Mutating a minibinder against a DUF6972 protein

The target is a DUF6972 domain-containing protein from Cyanophyceae.

Target sequence: MQRLLQREGFVHVFNDEATMLRVAQAIIENGEFTGIIRNNERYGLYFASAIGYRIDINGSQIPLHYGEIKVTGDKYHVIPRTRPSQ

Starting minibinder: MNMSDAELKAEKRRVFQQLKRMSAAPDADPNSPEYKRVRRRLLALMRELIRRGLMVPDPFADDDQ

Computed backbone of the complex, before any changes:
């Protein structure tokens, strides 16, 4: 998170850990395959309410409504986003 | 699903590579029944890997890829 802010000028954060877990489970149960990027498959789902925020270095915030699971080897990571990764 | 852990991992790799090949083909058709079947198979394999604890959350991964 801190490394991305230093490199990208913003970070994506979930509202809280409970939201992250709920989003991950929702994607596992109801999500769709959306593509393969750098040999990592992606699955995702849109949500009616914001699941997190994109926060820039100035503290400006954009609501995020898309949850995405990225699979890397035998691990997965859930990420709040505005839309599917390209 | 009646597969050993090793068989499940191998099947997931096989289906993943199949989907990569189908997606890379110049005449790829994401609406074809076969494409949809392979996508659903891959998702089902991911779910089973998670259920068995063979695919686990990574709390240290950076987001935004």
């Amino acid at each position: 998170m801190q490394r991305l802010l230093q490199r990208e000028g913003f970070v994506h954060v979930f509202n809280d850990e409970a939201t992250m877990l709920r989003v991950a489970q929702a994607i596992i149960e109801n999500g769709e395959f959306t593509g393969i990027i750098r040999n990592n498959e992606r699955y995702g789902l849109y949500f009616a309410s914001a699941i997190g925020y994109r926060i820039d270095i100035n503290g400006s915030q954009i609501p995020l409504h898309y949850g995405e699971i990225k699979v890397t080897g035998d691990k997965y990571h859930v990420i709040p986003r505005t839309r599917p990764s390209q | 699903m009646n597969m050993s852990d090793a068989e499940l991992k191998a099947e997931k790799r096989r289906v993943f590579q199949q989907l990569k090949r189908m997606s890379a083909a110049p005449d790829a058709d994401p609406n074809s029944p076969e494409y949809k079947r392979v996508r659903r198979r891959l998702l089902a394999l991911m779910r089973e890997l998670i259920r068995r604890g063979l695919m686990v959350p990574d709390p240290f991964a950076d987001d935004d890829q």

All structures and binding outcomes here are computed predictions, not measurements.

Q: Leu42, in the binder's second helix, rests against target Phe33. What does Leu42Lys do?

A: The candidate is predicted to bind worse, so the starting design remains the reference, the best design so far on which each candidate builds. Lys42 forms a salt bridge with target Glu41, while binder Lys12 loses its own. The mutation seems to give up a hydrophobic contact just to relocate a charge pair.

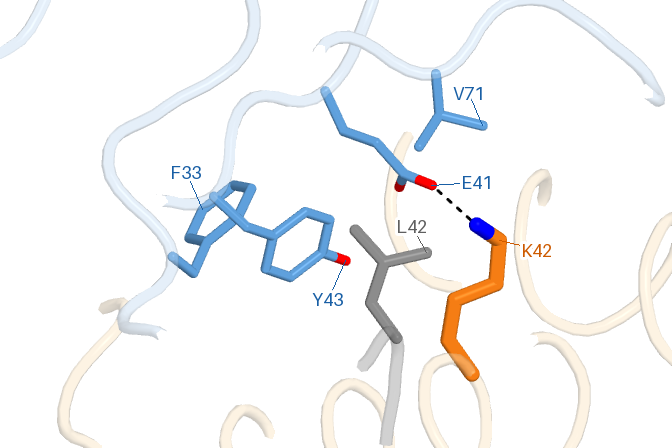
Leu42Lys, with the old side chain in gray, the new one in orange, and target Phe33, Glu41, Tyr43 and Val71 in blue. Throughout, dashed lines are the polar contacts of just the one model drawn; the discussion ignores those that don't recur across predictions.

Q: In the same helix, Arg47 touches target Ile28 and hydrogen bonds to the backbone of Ile28 and Glu29. How does Arg47Asn fare?

A: The modelled interface deteriorates sharply. Asn47 still touches Ile28, but the hydrogen bonds disappear, probably because asparagine is too short to reach that backbone.

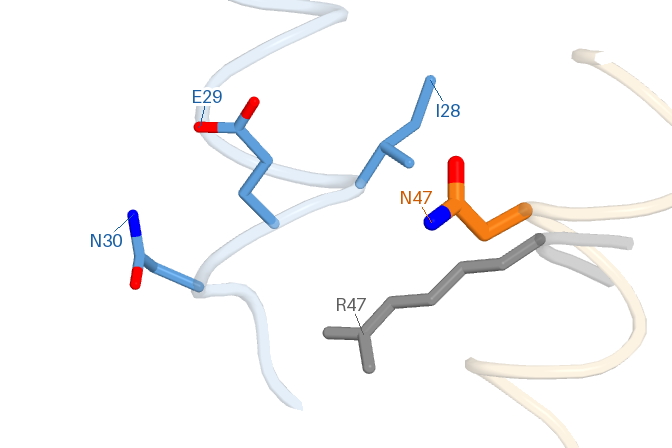
Arg47Asn beside target Ile28, Glu29 and Asn30.

Q: Met46, also in the binder's second helix, lies against target Tyr43. What happens with Met46Phe?

A: The modelled interface improves, and this candidate becomes the reference. Phe46 keeps Tyr43 and also reaches target Ile28, Ile69 and Val71. It likely fits this hydrophobic patch more snugly than the slender, flexible methionine.

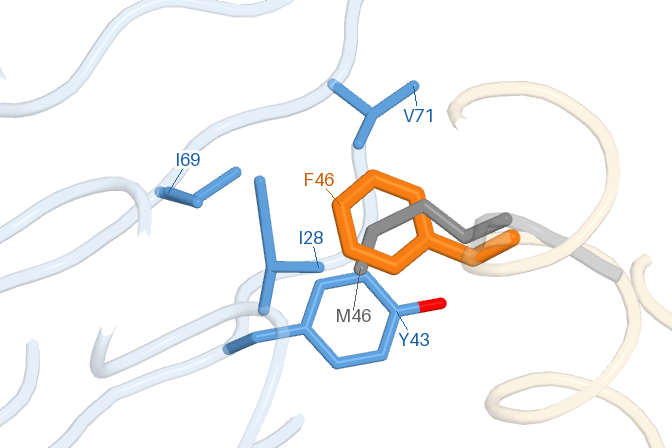
Met46Phe with target Ile28, Tyr43, Ile69 and Val71.

Q: Binder Phe46 covers that patch, and Arg39, earlier in the helix, leans on target Phe33. What if Arg39Ala and Phe46Leu come together?

A: Predicted binding is about the same, and neither is kept. Ala39 still touches Phe33, now joined by binder Tyr35, while Leu46 retains only target Tyr43 and Val71. An aromatic ring at 46 appears dispensable, at least in this pairing.

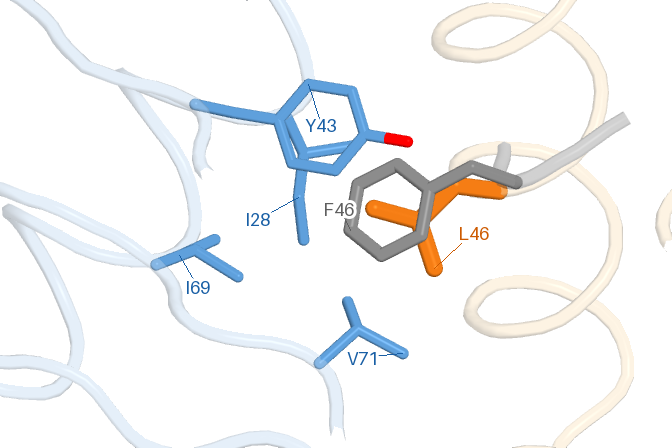
Phe46Leu with target Ile28, Tyr43, Ile69 and Val71.

Q: Gln65, at the tip of the binder's tail, touches target Phe10 and His12 and makes a backbone hydrogen bond to Arg81. What comes of Gln65Met?

A: The modelled interface holds level, and the reference stays. Met65 loses those contacts and only grazes target Lys70, which suggests that they contribute little.

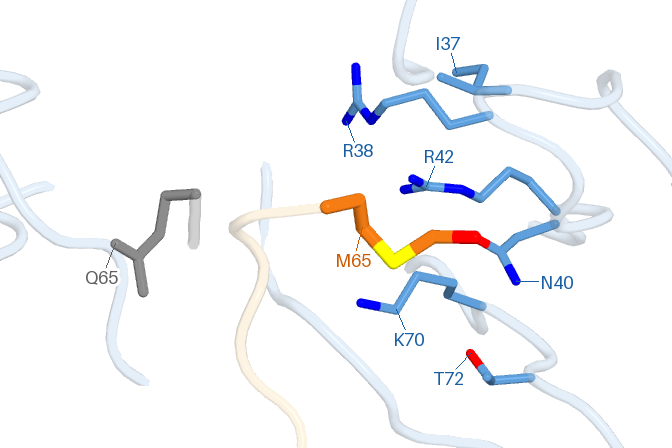
Gln65Met, with the old binder overlaid on the new pose, near target Arg42, Lys70 and Thr72.

Q: Lys20, in the binder's first helix, touches target Ile36 and hydrogen bonds to Asn39. Ile50, in its second, sits against target Ile28 and Tyr76. How do Lys20Arg and Ile50Leu fare together?

A: This candidate is predicted to bind far worse. Both new residues keep the old partners, but binder Phe46 loses target Ile28 and binder Met55 loses target Val71. Despite contacts gained elsewhere, these conservative mutations may disturb the hydrophobic packing, though neither can be blamed alone.

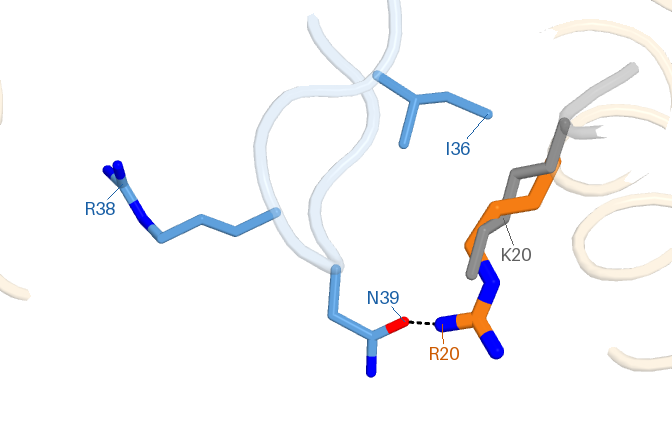
Lys20Arg near target Ile36, Arg38 and Asn39.

Q: Val56, in the binder's tail, pairs its backbone with target Asp74 and Tyr76, while binder Phe46 occupies the hydrophobic patch. What about Phe46Ile with Val56His?

A: The modelled interface deteriorates severely, and the binder can no longer be placed reliably. Isoleucine branches close to the backbone and might fit the patch poorly, but there are no trustworthy contacts to inspect, and histidine could also be responsible.

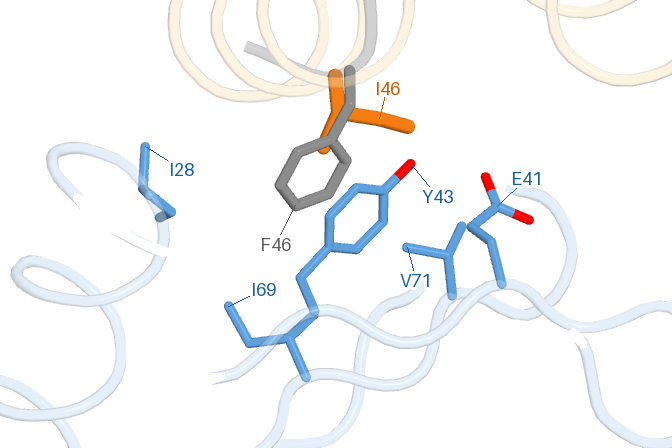
Phe46Ile with target Ile28, Glu41, Tyr43, Ile69 and Val71.

Q: Leu54, in the loop after the binder's second helix, only brushes target Asp74. What does Leu54Tyr do?

A: Predicted binding is worse. Tyr54 is just as peripheral, yet binder Phe46 loses contact with target Ile28. The effect may be indirect, as the local contacts do not explain it.

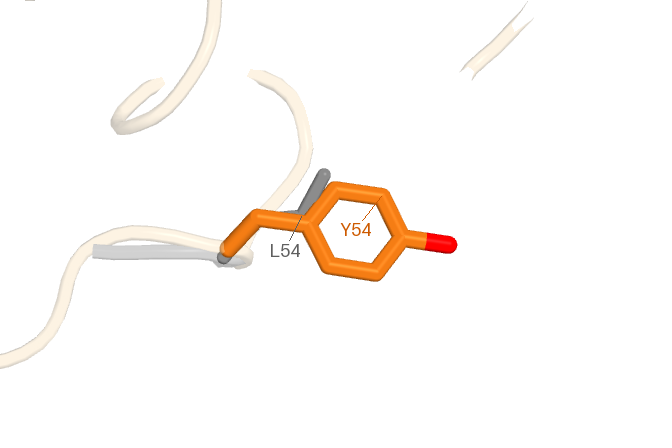
Leu54Tyr, with no target residue close enough to be drawn.

Q: Binder Phe46 sits among target Ile28, Tyr43, Ile69 and Val71, and the tail's Asp62 grazes target Leu4. What follows from Phe46Tyr plus Asp62Arg?

A: The candidate is predicted to bind much worse, with no dependable arrangement on the target. Burying a hydroxyl among hydrophobic side chains could be costly, but its effect cannot be separated from the charge reversal in the tail.

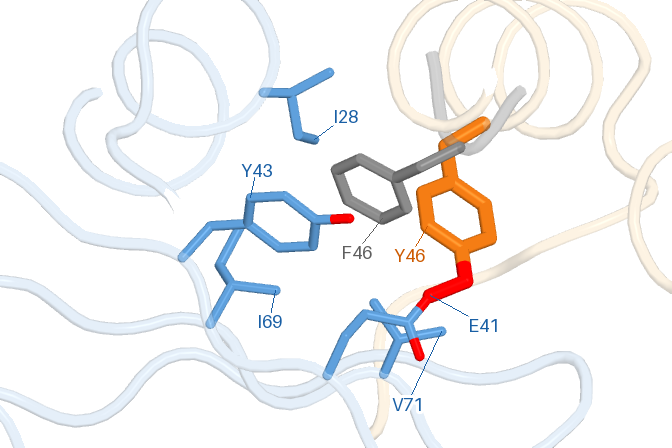
Phe46Tyr with target Ile28, Glu41, Tyr43, Ile69 and Val71.

Q: Leu19, in the binder's first helix, rests on target Phe33, and binder Leu54 skims target Asp74. How does Leu19Gln with Leu54Asp turn out?

A: The modelled interface deteriorates. Gln19 touches target Phe33 and Ile36, while Asp54 stays at the fringe. A polar amide may suit those nonpolar neighbors poorly, or Asp54 may be repelled by Asp74, though losing leucine at 54 could itself matter, as with tyrosine.

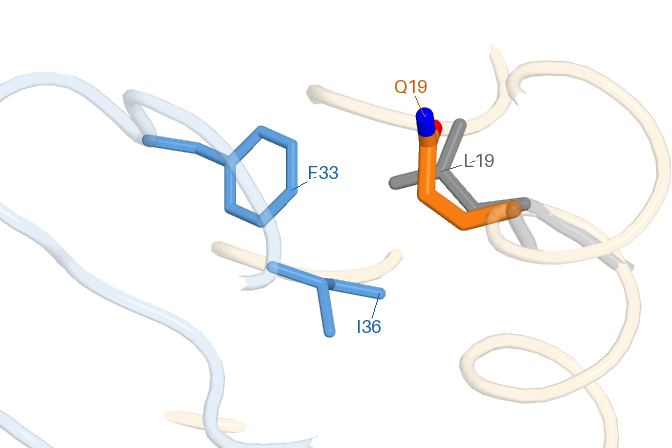
Leu19Gln beside target Phe33 and Ile36.

Q: Binder Lys20 contacts target Ile36 and hydrogen bonds to Asn39. What happens when Lys20Glu reverses its charge?

A: Predicted binding is essentially unchanged, and the reference keeps lysine. Glu20 hardly reaches either partner, so these contacts are probably minor.

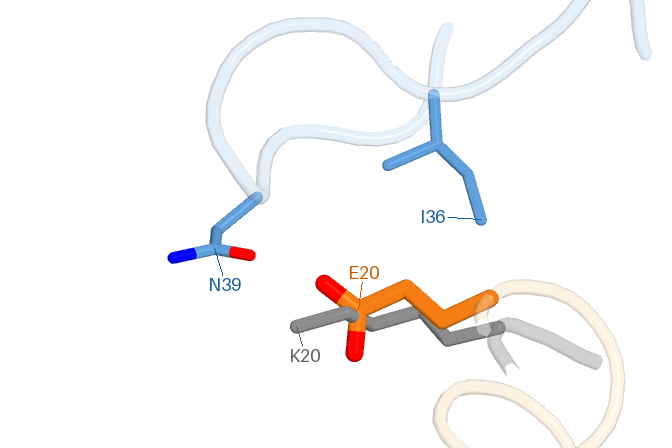
Lys20Glu beside target Ile36 and Asn39.

Q: Phe16, in the binder's first helix, lies across target Ile36, Asn39 and Glu41, and binder Asp62 lightly touches target Leu4. What do Phe16Asn and Asp62Gly do?

A: With both, the binder is predicted to bind worse. Asn16 hydrogen bonds to Glu41 and the Asn39 backbone, but neither it nor binder Lys20 now rests on Ile36. The lost packing may outweigh the new bonds, or Gly62, still marginal to the interface, may loosen the tail.

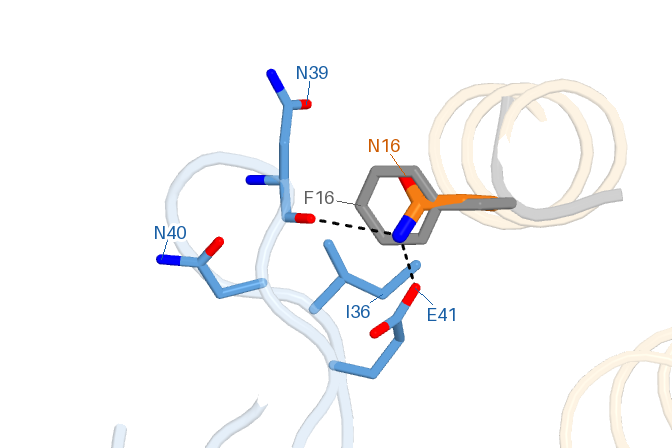
Phe16Asn with target Ile36, Asn39, Asn40 and Glu41.

Q: Asp63, in the binder's tail, lies against target Ile79. How does Asp63Ser fare?

A: The candidate is predicted to bind better and becomes the reference, carrying Met46Phe as well. Ser63 only brushes Ile79, so added contact does not explain the gain. One possibility is that removing a charge beside a hydrophobic residue helps the tail settle.

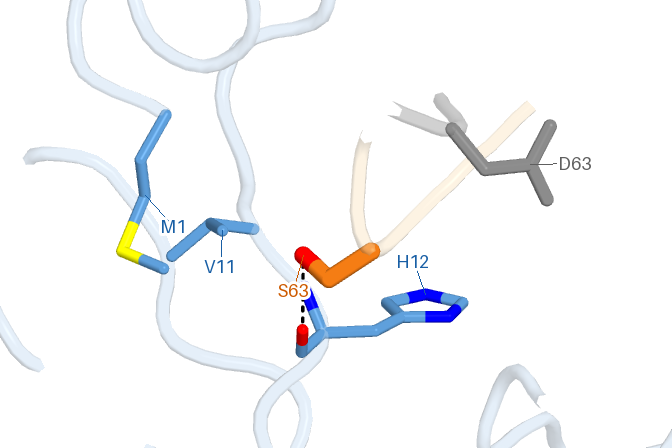
Asp63Ser, with the old binder overlaid on the new pose, near target Met1, Val11 and His12.

Q: Pro57, earlier in that tail, sits on target Tyr76. What about Pro57Leu?

A: The modelled interface is about as good as before, and the mutation is not kept. Leu57 maintains the contact, and binder Phe46 now also reaches Tyr76. Either nonpolar residue seems adequate against this ring.

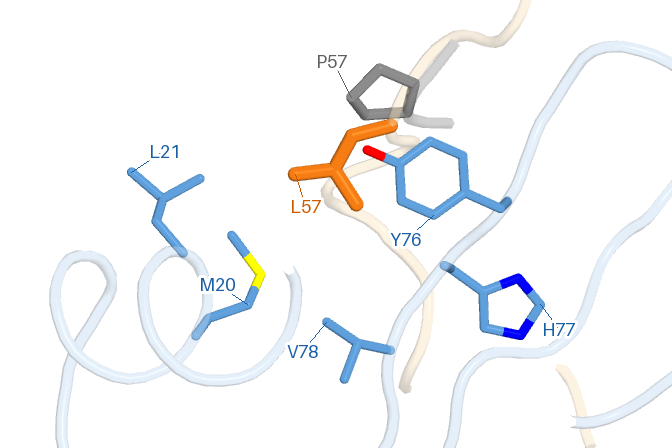
Pro57Leu near target Met20, Leu21, Tyr76, His77 and Val78.

Q: Binder Val56 hydrogen bonds, backbone to backbone, with target Asp74 and Tyr76. What does Val56Lys do?

A: Predicted binding stays level, so valine remains. Lys56 makes the same bonds, which plausibly survive because they do not involve the side chain.

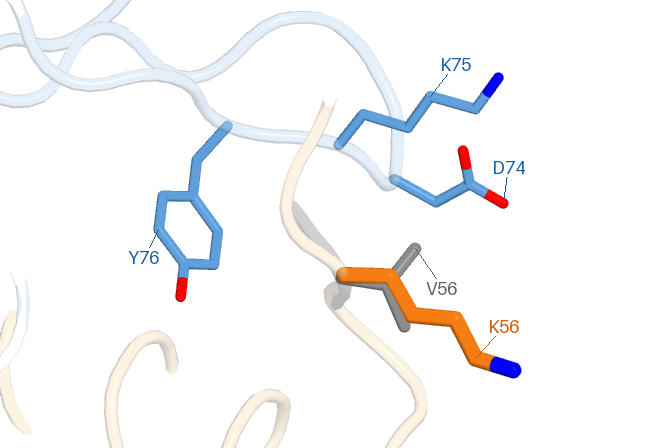
Val56Lys alongside target Asp74, Lys75 and Tyr76.

Q: Lys12, in the binder's first helix, forms a salt bridge with target Glu41. What is the effect of Lys12Asn?

A: The modelled interface deteriorates. Short, neutral Asn12 finds no lasting contact with the target, so the missing charge pair is the likely cause.

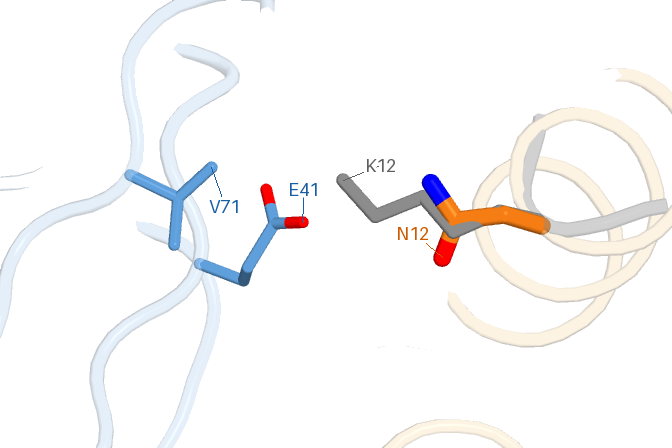
Lys12Asn with target Glu41 and Val71.

Q: Binder Phe16 lies on target Ile36, Asn39 and Glu41, and binder Ile50 on target Ile28 and Tyr76. How do Phe16Arg and Ile50Val fare together?

A: The modelled interface improves, and both mutations enter the reference. Arg16 stays against Ile36 and Glu41, hydrogen bonds to the side chain and backbone of Asn39, and forms a salt bridge with Glu41. Val50 retains only Ile28. Unlike asparagine, arginine appears long enough to preserve packing while adding polar bonds, although the gain cannot be assigned to either mutation alone.

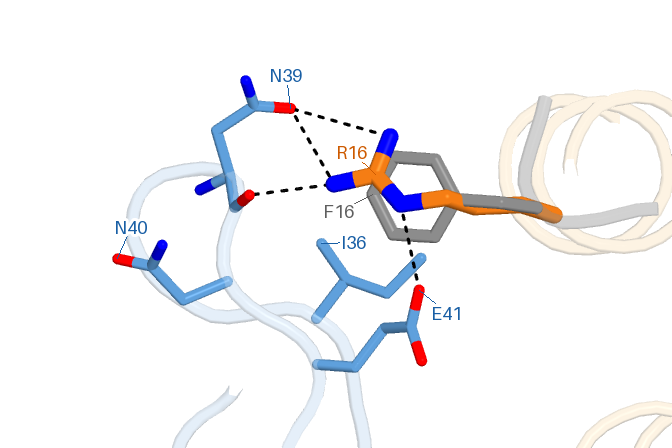
Phe16Arg with target Ile36, Asn39, Asn40 and Glu41.

The best design overall combines Phe16Arg, Met46Phe, Ile50Val and Asp63Ser. It is predicted to bind far better than the starting design, and its interface is modelled with confidence.

Final minibinder: MNMSDAELKAEKRRVRQQLKRMSAAPDADPNSPEYKRVRRRLLALFRELVRRGLMVPDPFADSDQ

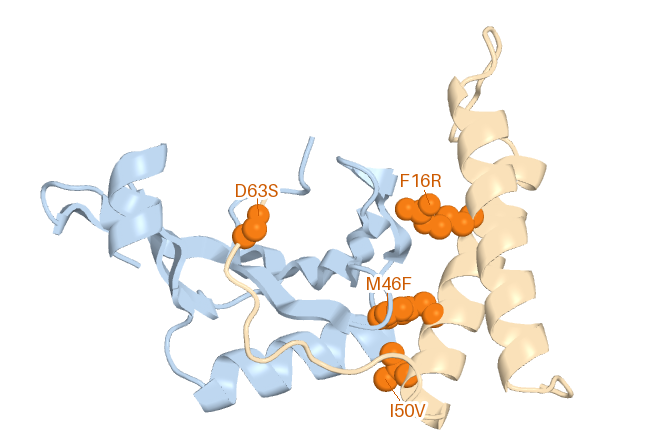
The final complex, with the target in pale blue, the binder in pale orange and the mutated side chains as orange spheres.

For this target, the predictions favor a hydrophobic center flanked by long, positively charged side chains. At binder position 46, phenylalanine covers target Ile28, Tyr43, Ile69 and Val71, and leucine is tolerated alongside Arg39Ala. Binder Val50 and Met55 border that patch, while Leu19 and Leu42 cover target Phe33. Around them, binder Arg47 reaches the target backbone at Ile28 and Glu29, and binder Lys12 and Arg16 pair with target Glu41, although Arg16 is tested only together with Val50.

The binder's tail holds target Asp74 and Tyr76 through backbone bonds from positions 56 and 58, and the predictions prefer serine to aspartate at 63. Binder positions 20, 56, 57 and 65 each tolerate the mutation tried there alone.

The predictions argue against shortening binder Lys12 or Arg47, putting lysine at 42, or replacing Leu54 despite its slight contact. Isoleucine or tyrosine at 46, leucine at 50, glutamine at 19 and asparagine at 16 also call for caution, though each appears only with another mutation that may account for the predicted loss.